User: The target is malonate decarboxylase holo-[acyl-carrier-protein] synthase from Burkholderia. Where does this 63-residue minibinder meet it?

Target: MSSRAPAADAPLVRHTLVRVRAQAWPALLAAHGGIGTLPFVRDWAARGWPLIVRRRSPCDAGVPLGLPLPPSAGKRRVALAAAREQIDSACALPTLADVGRQAPPAWRPTLARLRALADAHRVDCRVFGSLAWQTLTGLRYLSDESDLDVLLMPCGASSSASLFRFSSSFASSFASVSVSPSSPSVSIPQSSRAWPVPALAGASSSAAVTGAEASAPMTAQMEASASRLSRRSGSSSMPSRRDAIAPFLAALAEIDADAPMRIDGELLCADGAGVNWRELHAGGRAVAMKTATGVELVAPRTFLEAWR

Starting binder: GLTLEQWEILLEYYENNKDNPELVKEVFFASVGIKVENKDLDEMKQYIKASIEALKKEEEGLK

Computed backbone of the complex, before any changes:
Amino acid sequence: MSSRAPAADAPLVRHTLVRVRAQAWPALLAAHGGIGTLPFVRDWAARGWPLIVRRRSPCDAGVPLGLPLPPSAGKRRVALAAAREQIDSACALPTLADVGRQAPPAWRPTLARLRALADAHRVDCRVFGSLAWQTLTGLRYLSDESDLDVLLMPCGASSSASLFRFSSSFASSFASVSVSPSSPSVSIPQSSRAWPVPALAGASSSAAVTGAEASAPMTAQMEASASRLSRRSGSSSMPSRRDAIAPFLAALAEIDADAPMRIDGELLCADGAGVNWRELHAGGRAVAMKTATGVELVAPRTFLEAWR
Amino acid sequence: GLTLEQWEILLEYYENNKDNPELVKEVFFASVGIKVENKDLDEMKQYIKASIEALKKEEEGLK
Repeated sequence: MSSRAPAADAPLVRHTLVRVRAQAWPALLAAHGGIGTLPFVRDWAARGWPLIVRRRSPCDAGVPLGLPLPPSAGKRRVALAAAREQIDSACALPTLADVGRQAPPAWRPTLARLRALADAHRVDCRVFGSLAWQTLTGLRYLSDESDLDVLLMPCGASSSASLFRFSSSFASSFASVSVSPSSPSVSIPQSSRAWPVPALAGASSSAAVTGAEASAPMTAQMEASASRLSRRSGSSSMPSRRDAIAPFLAALAEIDADAPMRIDGELLCADGAGVNWRELHAGGRAVAMKTATGVELVAPRTFLEAWR
Repeated sequence: GLTLEQWEILLEYYENNKDNPELVKEVFFASVGIKVENKDLDEMKQYIKASIEALKKEEEGLK
């Protein structure tokens, strides 16, 4: 086995695979009422199958975990939260090499091209979604409509140390980071209501106004960041990762156009922020940046400053 | 509230990402503070457009 689980004290950030201790699993299921009756779930930990760290919801009282069930079980994503002591081990998502035998034969040329592209641009490419879970469990996840889901992370000459280093430096604040500030769902109950009067009602509603005042001048941040990203490329012989992003995305678009499946890729920063590659390639004024606590519309430059 | 340009960017995002309704709803909630169900996405779009129109009329009134 070439992949090695990170140390148990490594921070548990989004997209980390974890295994729950088999002896802790019954209590974890009992705490999340009803999920133990879903197919495969009762035996999941005993089979050694991992879960994945997901974005935190306000109600999560631990490490936020997801368990994606295969299509034969209704294609459900089971959400749960585990205490750190219930977790046995953690590891990174599989590589393109790790998933090769489980991929359809028709996918293999695309996987090889993607691997070569990632290597050429010093991008660490990891697989998630249906192909990853088929590889990890042996259950059938892929269908004729399945995407190839990949994470695209900056990779220094020395390794993917930025993923685990980010996790390590973030660990001390992990319990509190996603609890309070950027969670708009906490302050806005919306059972059934008429839409506010356009534009003016946003100013009169304390829920909408509070979001704008406290944490979310979204487009002001995007515009300032966009103007700062109009930097000249001054690199002399080795382009920086920022300078190389457009050729990488263009080559990825060529691979995607030739592929027998849709390539759904997320560029992931060391701080855990992620943006879909198609949004960056499309060149719009804003991209949806996914963080540990939620989603923000930001200028592409704001995201790219962190992608190193 | 959002400025005219911010509403225009939000509309552009919606138009460019219609095939990902879950993300669009999440972005809208983060920006505006209104939770939207999938059945209400057309209404959300119309709300964004109406907000843009209202702010454009305010700008014209300042002339």

Reply: The target's site spans strand residues A288, V295 and L297, charged R55, E279 and R285, and a loop around W195. The structures and outcomes discussed here are computational estimates, and none has been measured.

User: What does S31V do in the binder's helix 2?

Reply: S31 rests against target M218. The variant ranks higher and becomes the current lead. The binder shifts, and V31 meets target L297, whose nonpolar side chain probably suits valine better than serine's hydroxyl.

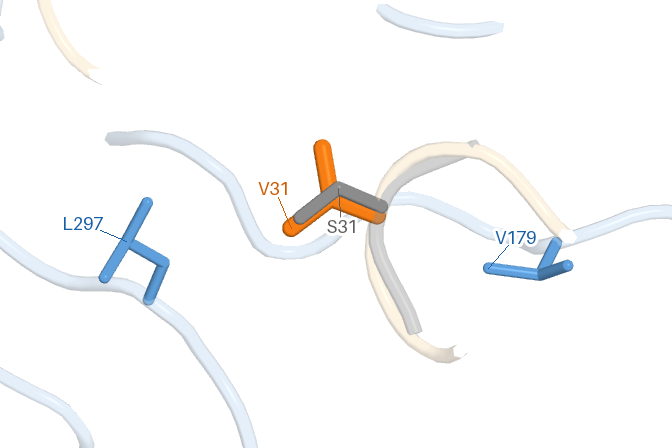
S31V near target V179 and L297, with the old side chain gray, the new one orange and target residues blue. The close-ups each come from a single predicted structure, whose polar contacts are dashed; a bond that most other predictions lack is treated as absent in the text.

User: What about Y13R/F29E?

Reply: Y13, in helix 1, hydrogen-bonds to target E279 and contacts V287, A288 and L297; F29, in helix 2, has no consistent partner in the current lead. This variant ranks far lower and cannot be placed reliably. Losing an aromatic ring against the strands may be responsible, though neither edit is isolated.

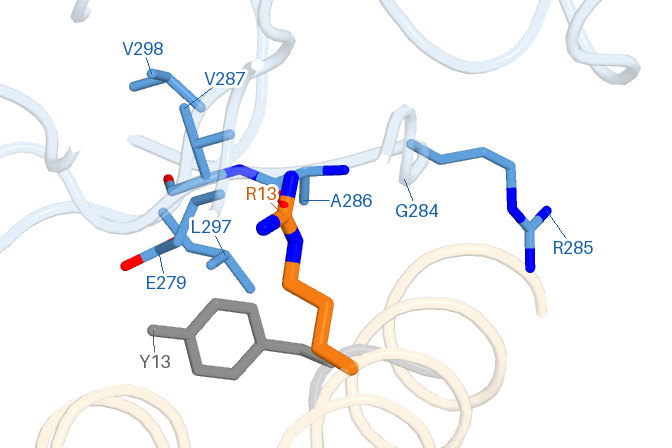
Y13R overlaid on the earlier pose, near target E279, V287 and L297.

User: And K35T?

Reply: K35, in the loop between helices 2 and 3, makes no lasting target contact. The variant is a poorer predicted binder, with an uncertain pose. The contacts don't explain this, though branched threonine might alter the loop's shape.

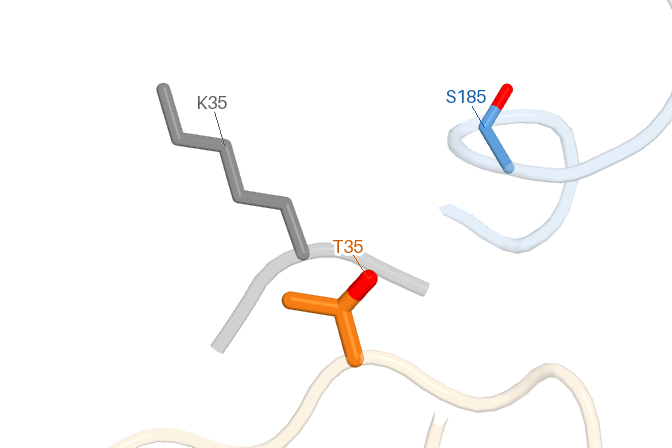
K35T beside target S185.

User: How does F28L/A30T fare?

Reply: In helix 2, F28 lies against target W195 and A30 grazes V295. The pair is predicted to destabilize the complex greatly, and no dependable pose emerges. Leucine may cover tryptophan less well than a flat ring does, or threonine may crowd the strand.

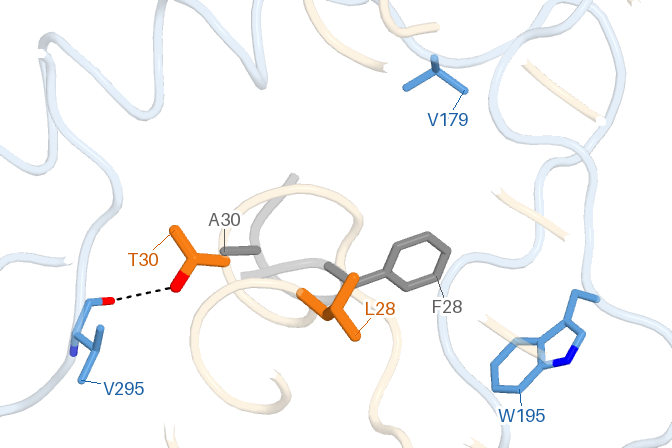
F28L/A30T with target V179, W195 and V295.

User: What happens with E58Q in helix 3?

Reply: E58 touches target L200 and A201 and hydrogen-bonds to the latter's backbone. The variant is a better predicted binder, so the current lead becomes S31V/E58Q. The pose moves and Q58 has no regular partner, so the contacts leave the benefit of removing this charge unexplained.

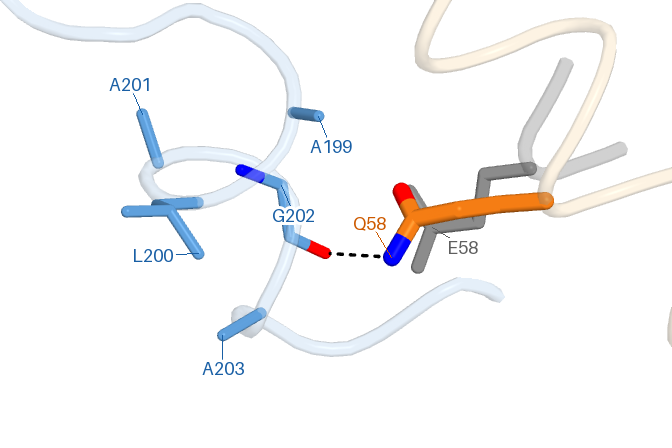
E58Q beside the target loop around L200 and A201.

User: And A54S, in the same helix?

Reply: A54 brushes target P198 and A199. The ranking is about unchanged, and alanine stays. In a shifted pose, serine only skims P198, suggesting its hydroxyl has little to engage.

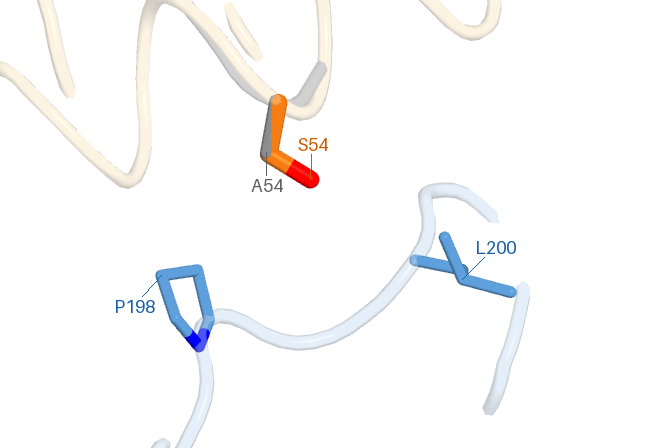
A54S near target P198 and L200, with the old binder overlaid on the new pose.

User: What does F29Y do?

Reply: F29 still lacks a consistent target partner. The variant ranks about level and is not kept. Although the binder moves, tyrosine finds no partner either, so this side of helix 2 probably contributes little directly.

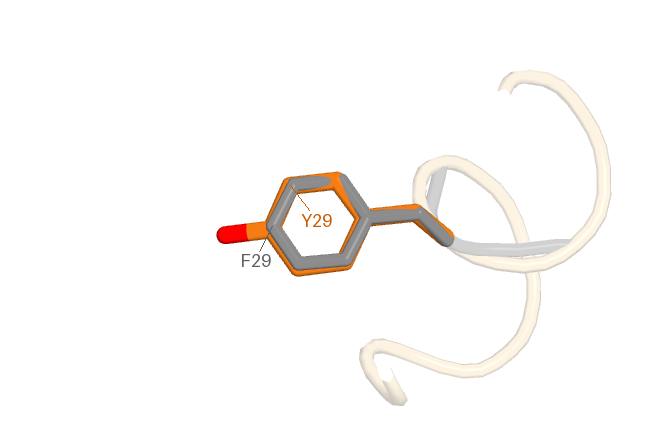
F29Y, with no target residue close enough to be drawn.

User: How about Q6E/Y13W in helix 1?

Reply: Q6 has no lasting contact, while Y13 hydrogen-bonds to target E279 and lies against V287, A288 and L297. The pair is predicted to stabilize the complex greatly, and both edits join the current lead. With the pose adjusted, E6 meets target F170, and W13 keeps the E279 bond and the A288 and L297 contacts. Binder V27 gains target V295, while binder M44 eases away from W195. Tryptophan plausibly helps by offering a broader ring that still donates a hydrogen bond, but the credit cannot be divided between the edits.

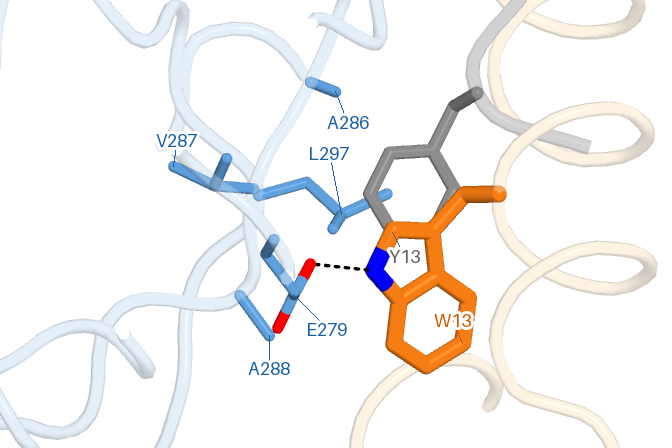
Y13W among target E279, V287, A288 and L297.

User: What about Y47D in helix 3?

Reply: Y47 nestles against target V186, W195 and P196, hydrogen-bonding to the P196 backbone. This is a far poorer predicted binder. It adopts a different pose, with D47 disengaged. Short, charged aspartate probably cannot cover that nonpolar patch or reach the backbone as tyrosine does.

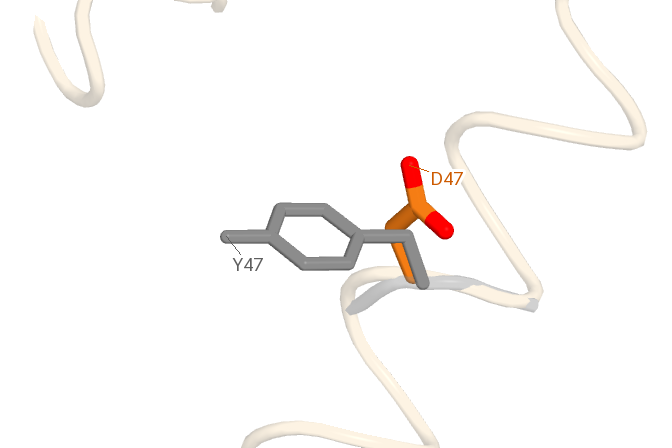
Y47D, with the old binder overlaid on the new pose and no target residue near enough to be drawn.

User: And V31H/Q58V?

Reply: V31 contacts target L297, and Q58 now rests on L200. The ranking holds roughly steady, so the current lead stands. H31 reaches target F174, E296 and L297 and hydrogen-bonds to the L297 backbone, while V58 only grazes L200. Binder Y47 adds target I188 and P198. The cost of burying polar histidine may offset these gains, or the edits may cancel.

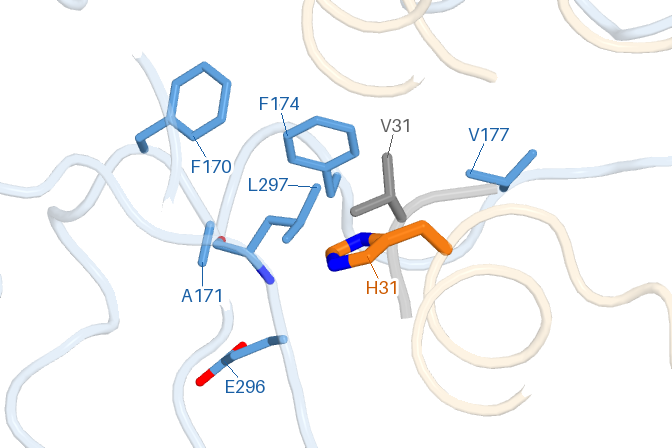
V31H near target F174, E296 and L297.

User: What does V31I do?

Reply: Valine's partner is target L297. The isoleucine variant ranks lower. It keeps L297 and adds F174, but the pose shifts, so the longer branched side chain may fit awkwardly despite touching more.

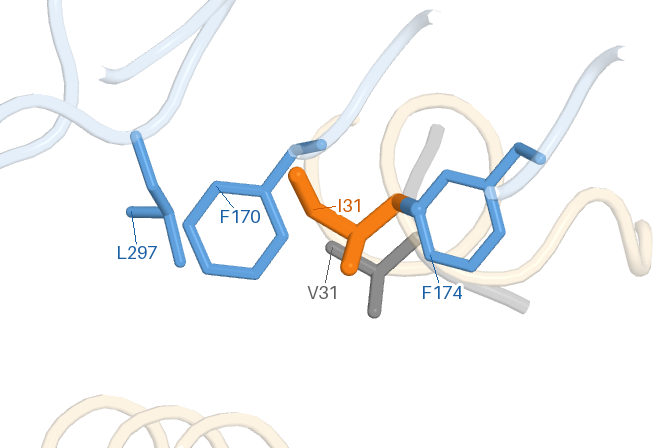
V31I with target F170, F174 and L297.

User: How does M44Q/S51N fare in helix 3?

Reply: M44 lightly touches target W195, and S51 sits against P198. The pair is predicted to destabilize the complex. Neither new residue holds a contact. As the pose shifts, binder W13 settles against target E279, but binder I34 loses W195, and target R193 loses its hydrogen bond to the binder's K35 backbone and its salt bridge to D40. Either polar amide might unsettle the fit along this loop.

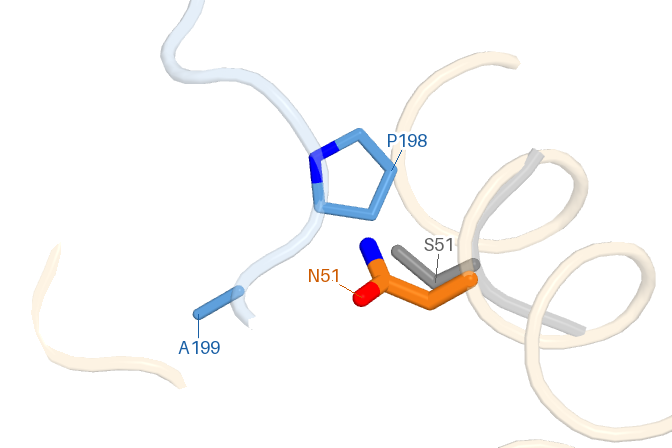
S51N near target P198 and A199, with the old binder overlaid on the new pose.

User: What about going back with Q58E?

Reply: Q58 leans on target L200. The reversal ranks about the same, and glutamine stays. Glutamate touches L200 too, suggesting that glutamine's earlier advantage depends on the surrounding sequence or pose.

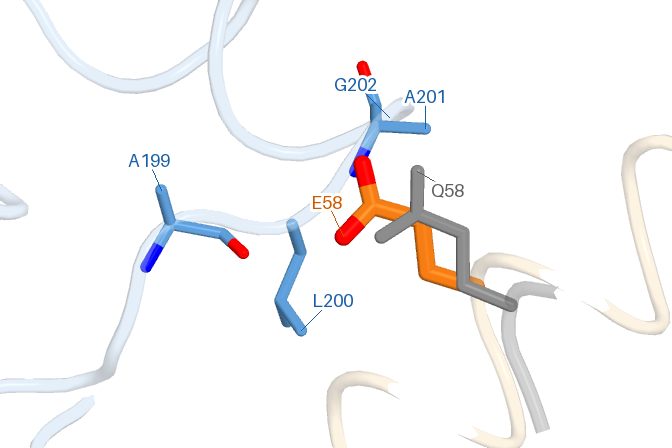
Q58E beside target A199, L200, A201 and G202.

User: And V31F?

Reply: V31 again starts against target L297. The variant ranks far lower. F31 still meets L297, but the binder shifts: its K35 backbone loses target R193, and its E43 loses both packing and a hydrogen bond with S191. The bulky ring may lever the binder away from that loop.

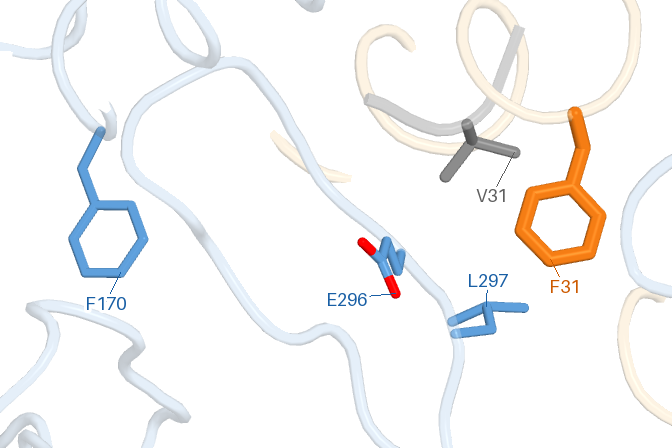
V31F near target F170, E296 and L297.

User: What happens with W13A/E43Y?

Reply: W13 hydrogen-bonds to target E279 and covers A288 and L297. E43, in helix 3, contacts target I188, S191 and W195, hydrogen-bonding to S191. The result is a far poorer predicted binder with no trustworthy placement. Alanine removes the ring and its hydrogen-bond donor, and tyrosine may crowd the loop; either could account for the drop.

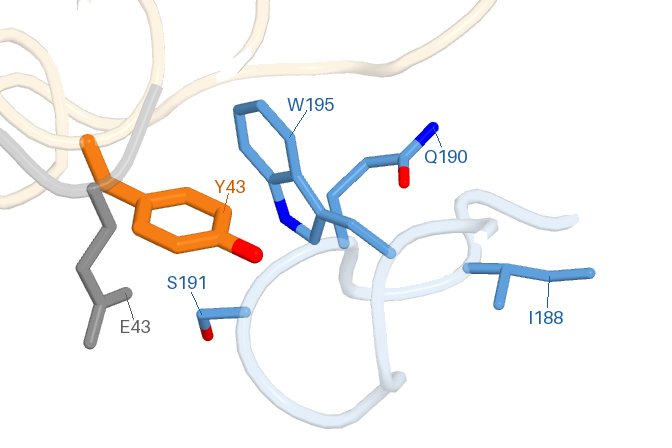
E43Y among target I188, Q190, S191 and W195.

User: Which design is best overall?

Reply: Q6E/Y13W/S31V/E58Q, which ranks far higher than the start and has a confidently predicted interface.

Final binder: GLTLEEWEILLEWYENNKDNPELVKEVFFAVVGIKVENKDLDEMKQYIKASIEALKKQEEGLK

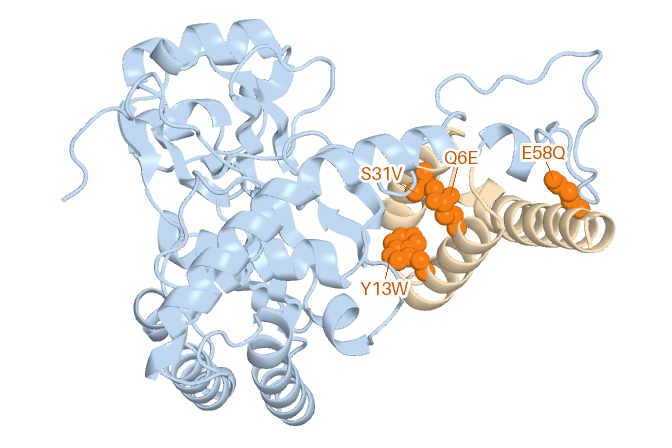
The whole final complex, with the target pale blue, the binder pale orange and side chains that differ from the start as orange spheres.

User: What does this target want from a binder?

Reply: The predictions favor nonpolar cover for both the strands and the W195 loop, edged with polar bonds. At the strands, they favor an aromatic hydrogen-bond donor at binder position 13, with tryptophan alongside E6 ranking best, and compact valine at 31 against target L297. Binder V27 and A30 cover target V295, while binder E12 and E26 form salt bridges with target R285 and R55, though no edit tests those bridges.

At the loop, they favor binder Y47, which combines ring packing with a bond to the target's backbone. Binder F28, I34, V36 and E43 surround target W195, small S51 meets target P198, and the binder's K35 backbone and D40 hold target R193.

Binder positions 29, 54 and 58 appear to tolerate conservative edits. The predictions disfavor aspartate at 47, isoleucine or phenylalanine at 31, and threonine at 35. On the weaker evidence of paired edits, they also disfavor removing the rings at 13 and 28 or placing amides at 44 and 51.